Client: The target is a 4Fe-4S ferredoxin from Prosthecochloris: MSDTAKKRRRGRLTVPRKEIAWYPTIEPDACNSCCSCYDFCPKGVFASGEVEGLRRRPKMEVTQPYNCIVLCTACEKVCAAGAISFPKREDFERYVEYYE

The starting design is an 87-residue minibinder: SEDEFYVEDDSLVQEMFVTMVMMMRAVREGNEEARKKYMSMFKRLAKKLEDEEDREFIKKWLRMLIRRTQNKKLRELFLEMLRALES

Predicted starting complex, target first:
């Protein structure tokens, strides 16, 4: 039986973080401006966007995408509006080496 | 130096993260009844959390939030959650 994956594994990135396009995407039409992602994420990935016109509240935006922890998806399920998505994990496994 | 990351396993940790968000939302809305309800739920989940690695992960997450937040009410909330995990 292979022991190739474990819950919350430690490792290193195989390339610089800024070469890895792992970060959340917010669908603006779905975002309800509740700020949960901003409050929840300790890495400061999100912030309120700018407002023009007569909008009541600005939408959440990903302003520091490279602060996101590679392979982290924790904010996805905490977004009740379902506005947050991530790339496929399989496409990014090559960027991590786990400690033995 | 190492970069910590994790492979999510939808488990008690994710349930506790959702509970944390519901509490944070209650604080923003000024809903004290909801805040108390979700804090009680968080404490129950913390007692059920037997995996020490998961416990330390949530504690680390909370410590980072405490350092980052400029909202006094949220900081107090995170401190109470952290205490529940340390006892």
């Amino acid at each position: 039986m292979s022991d190739t994956a474990k819950k919350r594994r430690r490792g290193r990135l195989t390339v610089p973080r800024k070469e890895i396009a792992w970060y959340p995407t917010i669908e603006p039409d779905a975002c309800n401006s509740c700020c949960s992602c901003y409050d929840f994420c300790p890495k400061g990935v999100f912030a309120s966007g700018e407002v023009e016109g007569l909008r009541r509240r600005p939408k959440m935006e990903v302003t520091q995408p490279y602060n996101c922890i590679v392979l982290c998806t924790a904010c996805e399920k905490v977004c009740a509006a379902g506005a947050i998505s991530f790339p496929k994990r399989e496409d990014f496994e090559r960027y991590v080496e786990y400690y033995e | 130096s190492e970069d910590e990351f994790y492979v999510e396993d939808d488990s008690l940790v994710q349930e506790m993260f959702v509970t944390m968000v519901m509490m944070m939302r209650a604080v923003r809305e000024g809903n004290e009844e909801a805040r108390k309800k979700y804090m009680s739920m968080f404490k129950r989940l913390a007692k059920k959390l037997e995996d020490e690695e998961d416990r330390e992960f949530i504690k680390k997450w909370l410590r980072m939030l405490i350092r980052r937040t400029q909202n006094k009410k949220l900081r107090e909330l995170f401190l109470e959650m952290l205490r529940a995990l340390e006892s």

How does it sit?

Consultant: The binder's Phe17, Val21, Met24, Trp61 and Leu65 form a helical face around the target's Phe40 and Pro42, while binder Arg28 pairs with target Asp39. A short binder strand lays Phe5 against target Arg10, Gly11, Val96 and Tyr98. All structures here, and all verdicts on binding, are computed rather than measured.

Client: With that as the template, what would you expect from Phe5Ile + Arg25Met?

Consultant: Expect roughly unchanged binding, so the template stays. Ile5 keeps the phenylalanine's partners and adds the target's nonpolar Leu13 and Val70. Binder position 25 only grazes the target with either side chain.

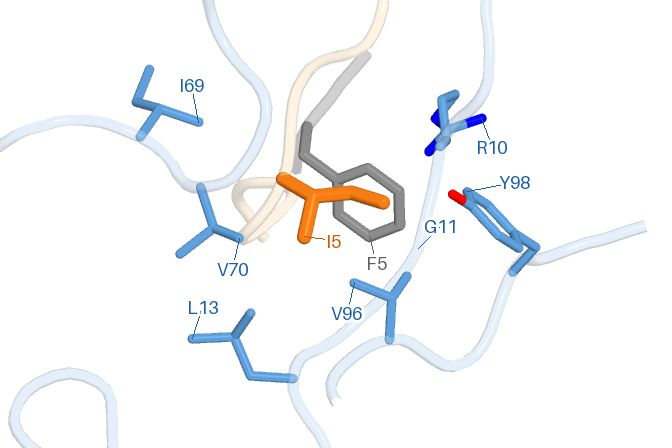
Phe5Ile near target Leu13, Val70 and Val96, with the old side chain gray, the new orange and target residues blue. Each close-up shows one of several predicted models, with close polar atoms joined by dashes; the text counts only contacts that most of the models share.

Client: What is your estimate for Phe5Leu + Val21Ile + Arg25Ile + Leu65Lys?

Consultant: It weakens binding greatly, by this estimate, and no reliable pose emerges. Lys65 puts a charge where leucine touched target Phe40 and Pro42, a plausible but unisolated cause.

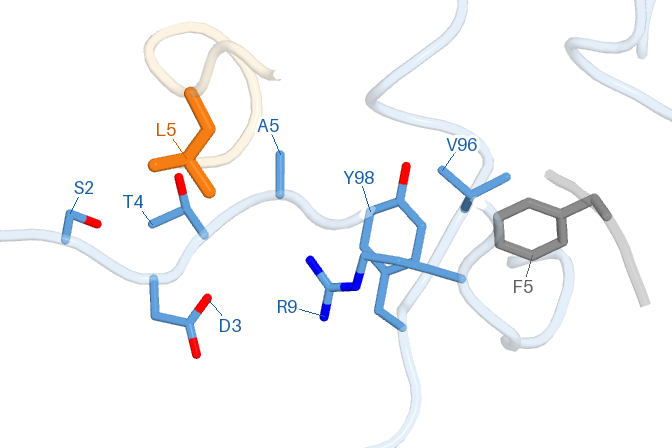
Phe5Leu, overlaid on the earlier pose, near target Arg9, Val96 and Tyr98.

Client: Does Phe5Tyr + Val18Ala + Glu29Arg + Met64Glu improve recognition?

Consultant: Yes, predicted recognition improves, and this mutant becomes the template. Tyr5 retains only target Arg10, Glu64 touches target Pro42 as methionine did, and Ala18 and Arg29 make no lasting contact. Binder Arg25 gains a hydrogen bond to the backbone of target Val78, which may help, but the contacts don't single out a swap.

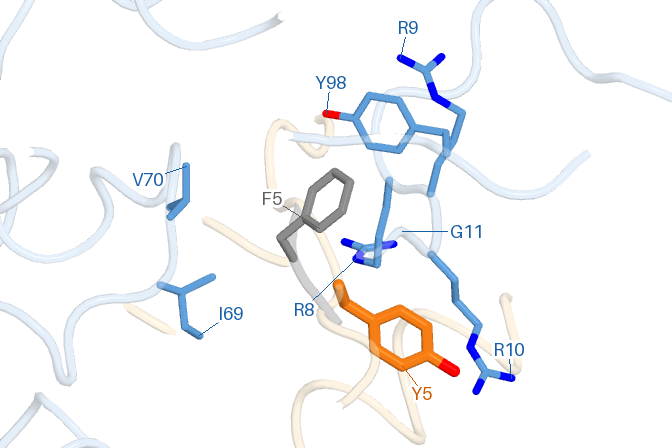
Phe5Tyr near target Arg9, Arg10 and Gly11.

Client: With Asp3His + Glu8Pro, does the binder become less sticky?

Consultant: Yes, less sticky in the prediction. His3 trades a hydrogen bond to target Tyr99 for backbone pairing with target Leu13, and Pro8 loses glutamate's contact with target Lys7. Binder Arg25 also loses its bond to target Val78.

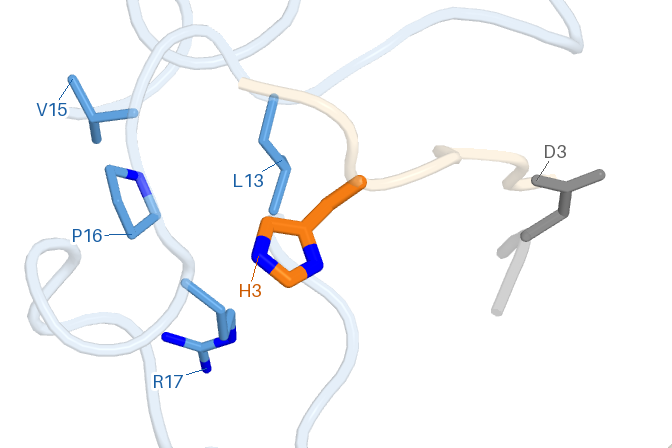
Asp3His near target Leu13 and Val15, with the old binder overlaid on the new pose.

Client: Would you keep or drop Asp9His + Glu64Ile?

Consultant: Drop it; predicted binding suffers. Binder position 9 has no stable contact either way, and Ile64 still touches target Pro42. The contacts don't explain the loss, though removing two acids may suit this lysine- and arginine-rich target poorly.

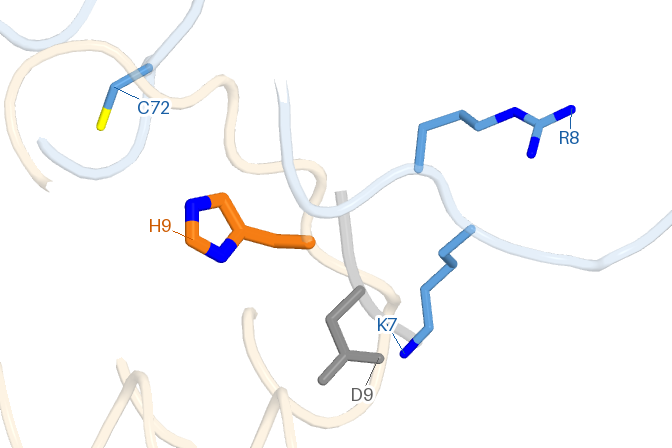
Asp9His near target Lys7, Arg8 and Cys72.

Client: What should I expect from Asp3Phe + Arg68Lys?

Consultant: Expect about the same binding, leaving the template in place. Phe3 gives up target Tyr99 to nestle against target Leu13, Val70, Val96 and Tyr98, while Lys68 keeps arginine's contact with target Pro42. The extra nonpolar packing brings no evident net gain.

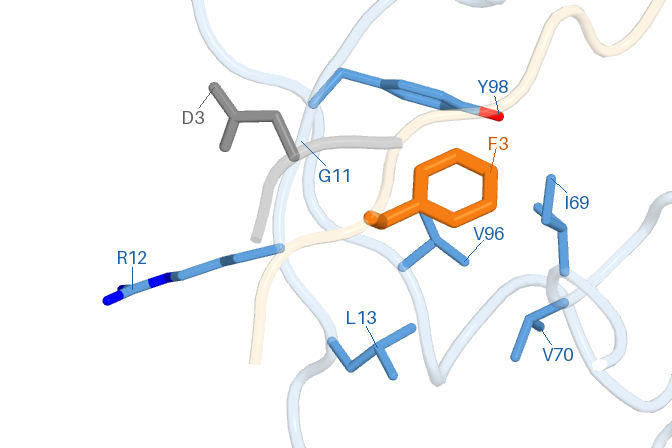
Asp3Phe near target Leu13, Val70, Val96 and Tyr98.

Client: Does Tyr5Glu + Arg28Ile strengthen, weaken or preserve binding?

Consultant: It weakens it sharply, by this estimate. Glu5 forms a salt bridge with target Arg10, where tyrosine packed, but Ile28 loses arginine's contact with target Cys35 and its salt bridge to target Asp39. One ion pair apparently cannot make up for what is lost.

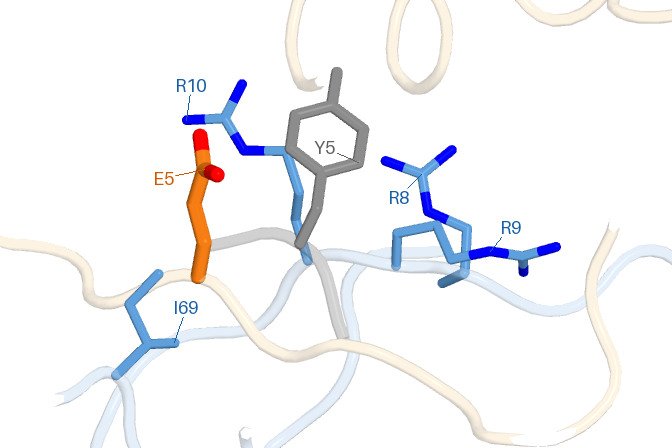
Tyr5Glu near target Arg8, Arg9 and Arg10.

Client: Is recognition better with Tyr6Trp + Val21Trp?

Consultant: No, modelled recognition worsens. Trp6 loses tyrosine's backbone bond to target Arg9 and its packing on target Tyr98. Trp21 keeps target Phe40 and Val78 and reaches Lys77, but the pose shifts, perhaps to accommodate the larger rings.

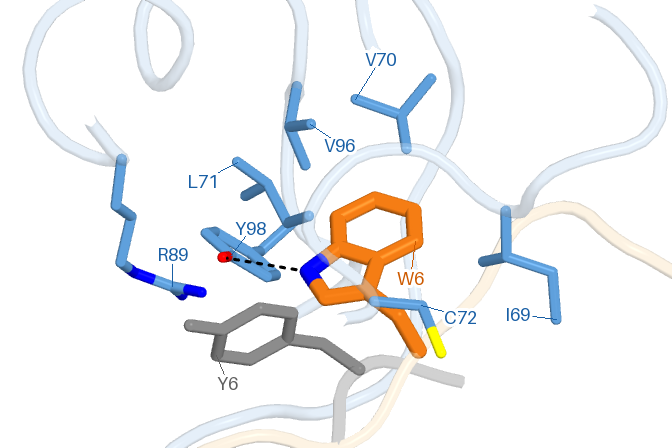
Tyr6Trp near target Val70, Leu71 and Tyr98.

Client: Does Glu4Leu + Tyr6Ile + Val21Thr + Trp61Tyr make the binder less sticky?

Consultant: Yes, it is predicted to be less sticky. Leu4 gains nonpolar contacts but forfeits a salt bridge to target Lys43, Ile6 loses the backbone bond to target Arg9, and Thr21 leaves target Phe40. Tyr61 preserves tryptophan's contacts, so the cost may lie elsewhere.

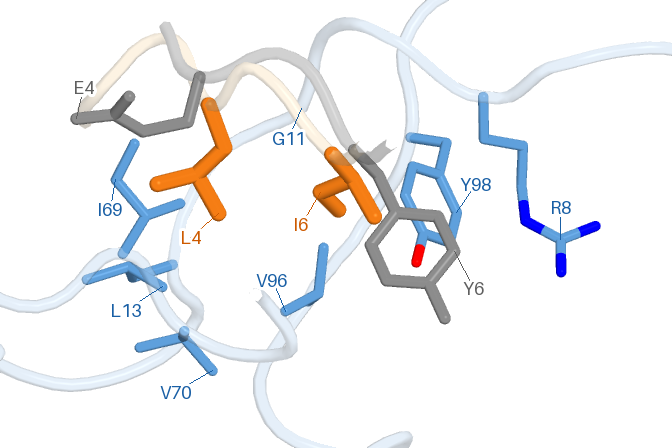
Tyr6Ile and Glu4Leu near target Leu13, Ile69, Val96 and Tyr98.

Client: Keep or drop Tyr6Ser + Val13Glu + Arg25Thr + Arg68Asp?

Consultant: Drop it; predicted binding suffers badly, with no dependable pose. Binder Val13 had no steady partner, but the other swaps remove side chains that met target Tyr98, Ser36, Val78 and Pro42. Those losses could add up.

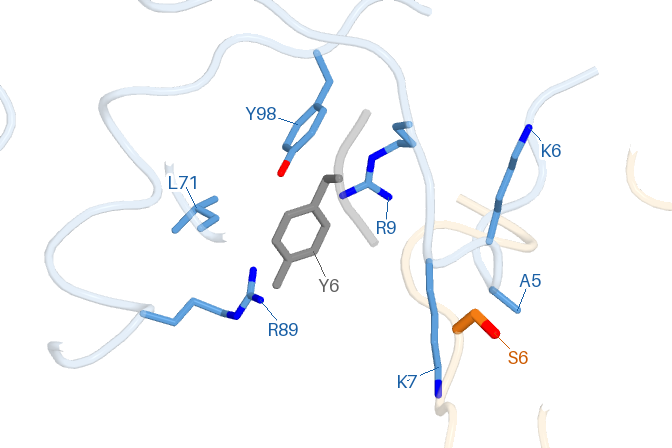
Tyr6Ser, overlaid on the earlier pose, near target Arg9 and Tyr98.

Client: What would you expect of Glu8Tyr + Asp9Ile?

Consultant: Expect weaker binding. Tyr8 merely brushes the target, whereas glutamate rested on target Lys7, and binder position 9 still has no steady partner. Losing negative charge beside the target's basic stretch may be the cost.

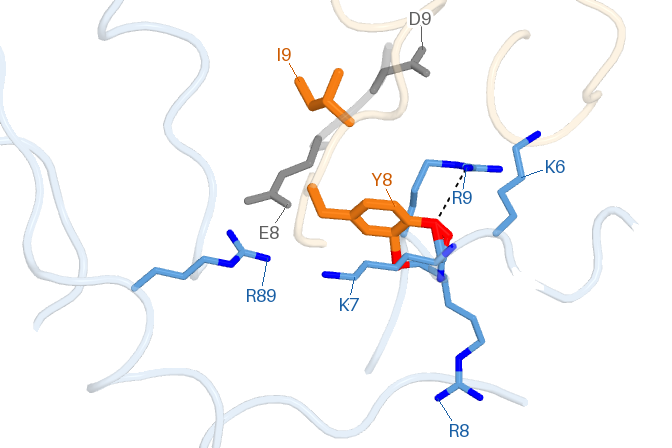
Glu8Tyr and Asp9Ile near target Lys7, Arg8 and Arg9.

Client: Your best estimate for Asp3Ser + Val13Phe + Arg25Lys + Arg28Met?

Consultant: Binding weakens, by this estimate, and the pose moves. Ser3 keeps the hydrogen bond to target Tyr99, and Phe13 finds target Arg9. However, Lys25 loses the bonds to target Ser36 and Val78, and Met28 cannot form a salt bridge with target Asp39. Positive charge alone seems not to reproduce arginine's hydrogen bonding at 25.

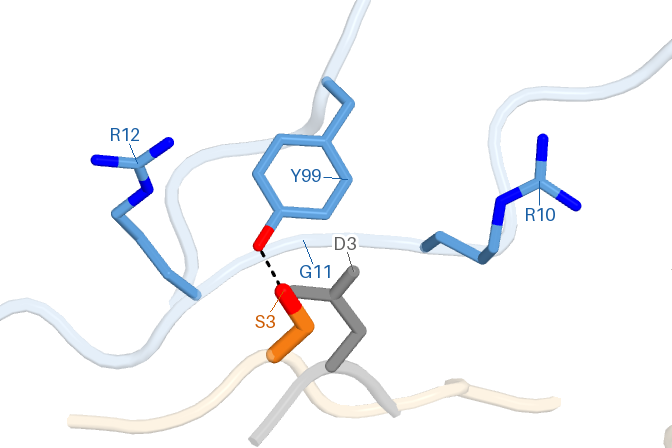
Asp3Ser near target Arg10 and Tyr99.

Client: Does Val21Arg + Trp61Leu confer improved recognition?

Consultant: No, predicted recognition is far worse, and no convincing pose appears. Arg21 brings bulk and charge to where valine met target Phe40 and Val78. Leu61 lacks the ring that covered target Phe40 and Pro42 and hydrogen-bonded to Phe40's backbone. Either could be responsible.

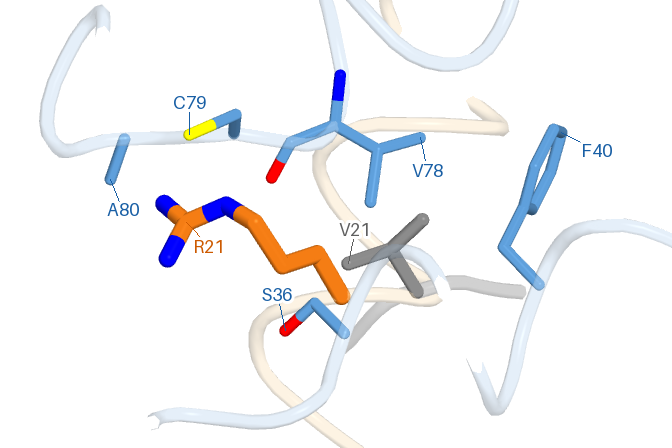
Val21Arg near target Ser36, Phe40 and Val78.

Client: Is the binder less sticky with Tyr5Val + Met24Asn?

Consultant: Yes, less sticky as modelled. Val5 moves from target Arg10 to target Leu71 and Val96. Asn24, shorter and more polar than methionine, only skims target Asp39 and Phe40, probably leaving that ring less covered.

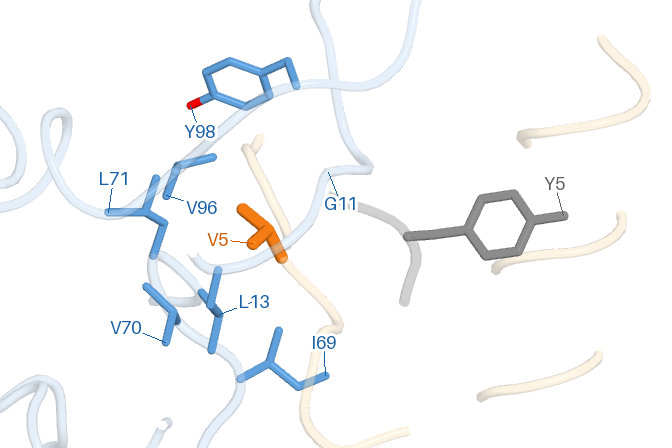
Tyr5Val near target Leu71 and Val96, with the old binder overlaid on the new pose.

Client: Would you keep Tyr6Glu + Glu8Gln?

Consultant: Drop it; computed binding suffers. Neither new residue holds a contact, so their links to target Arg9, Tyr98 and Lys7 disappear. An acid near this basic stretch apparently isn't enough.

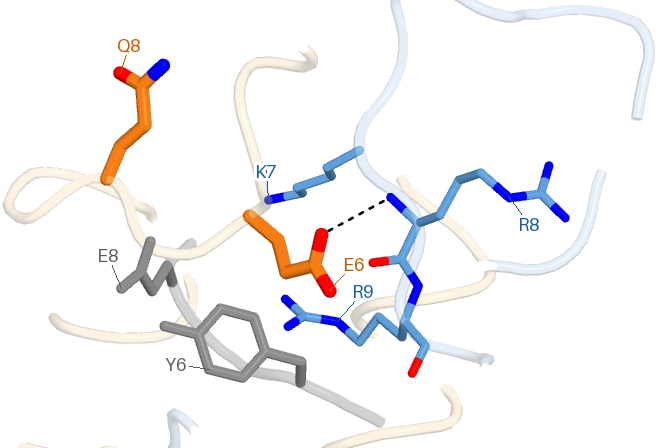
Tyr6Glu and Glu8Gln near target Lys7, Arg8 and Arg9, with the old binder overlaid on the new pose.

Client: What would you expect from Tyr5Ile + Val21Gly?

Consultant: Expect stronger binding, so this becomes the template. Where tyrosine touched only target Arg10, Ile5 pairs its backbone with target Gly11 and packs against target Leu13, Ile69 and Val96. Gly21 gives up valine's packing, but may let the helices settle closer: binder Gln14, Arg25 and Trp61 pick up target Lys77, Cys34 and Ala74, respectively. The two swaps' contributions can't be separated.

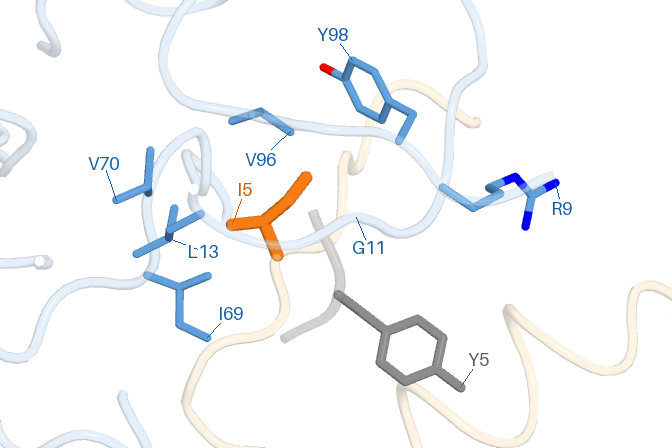
Tyr5Ile near target Gly11, Leu13, Ile69 and Val96, with the old binder overlaid on the new pose.

Client: Which design comes out best overall?

Consultant: That last mutant, which has a confidently modelled interface and is predicted to outperform the start. It carries Phe5Ile + Val18Ala + Val21Gly + Glu29Arg + Met64Glu: SEDEIYVEDDSLVQEMFATMGMMMRAVRRGNEEARKKYMSMFKRLAKKLEDEEDREFIKKWLRELIRRTQNKKLRELFLEMLRALES

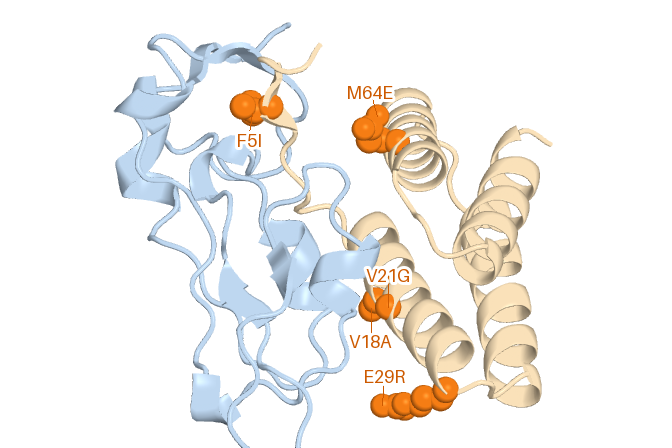
The final complex, with the target pale blue, the binder pale orange and side chains differing from the start as orange spheres.

Client: So what does this target want?

Consultant: The predictions favor nonpolar cover for target Phe40 and Pro42, supplied by binder Phe17, Met20, Met24, Trp61 and Leu65, with Trp61 also donating a hydrogen bond. At the edge, they favor arginines at binder 25 and 28, bonding to target Ser36, Val78 and Asp39. Along the binder's strand, they favor a branched nonpolar residue such as Ile5, tyrosine at 6, and nearby acids facing the target's basic stretch.

They disfavor bulk or charge at binder 21, polar replacements at 24 or 65, and stripping acids from the loop at 8 and 9. Every mutant combines swaps, so these preferences remain inferences.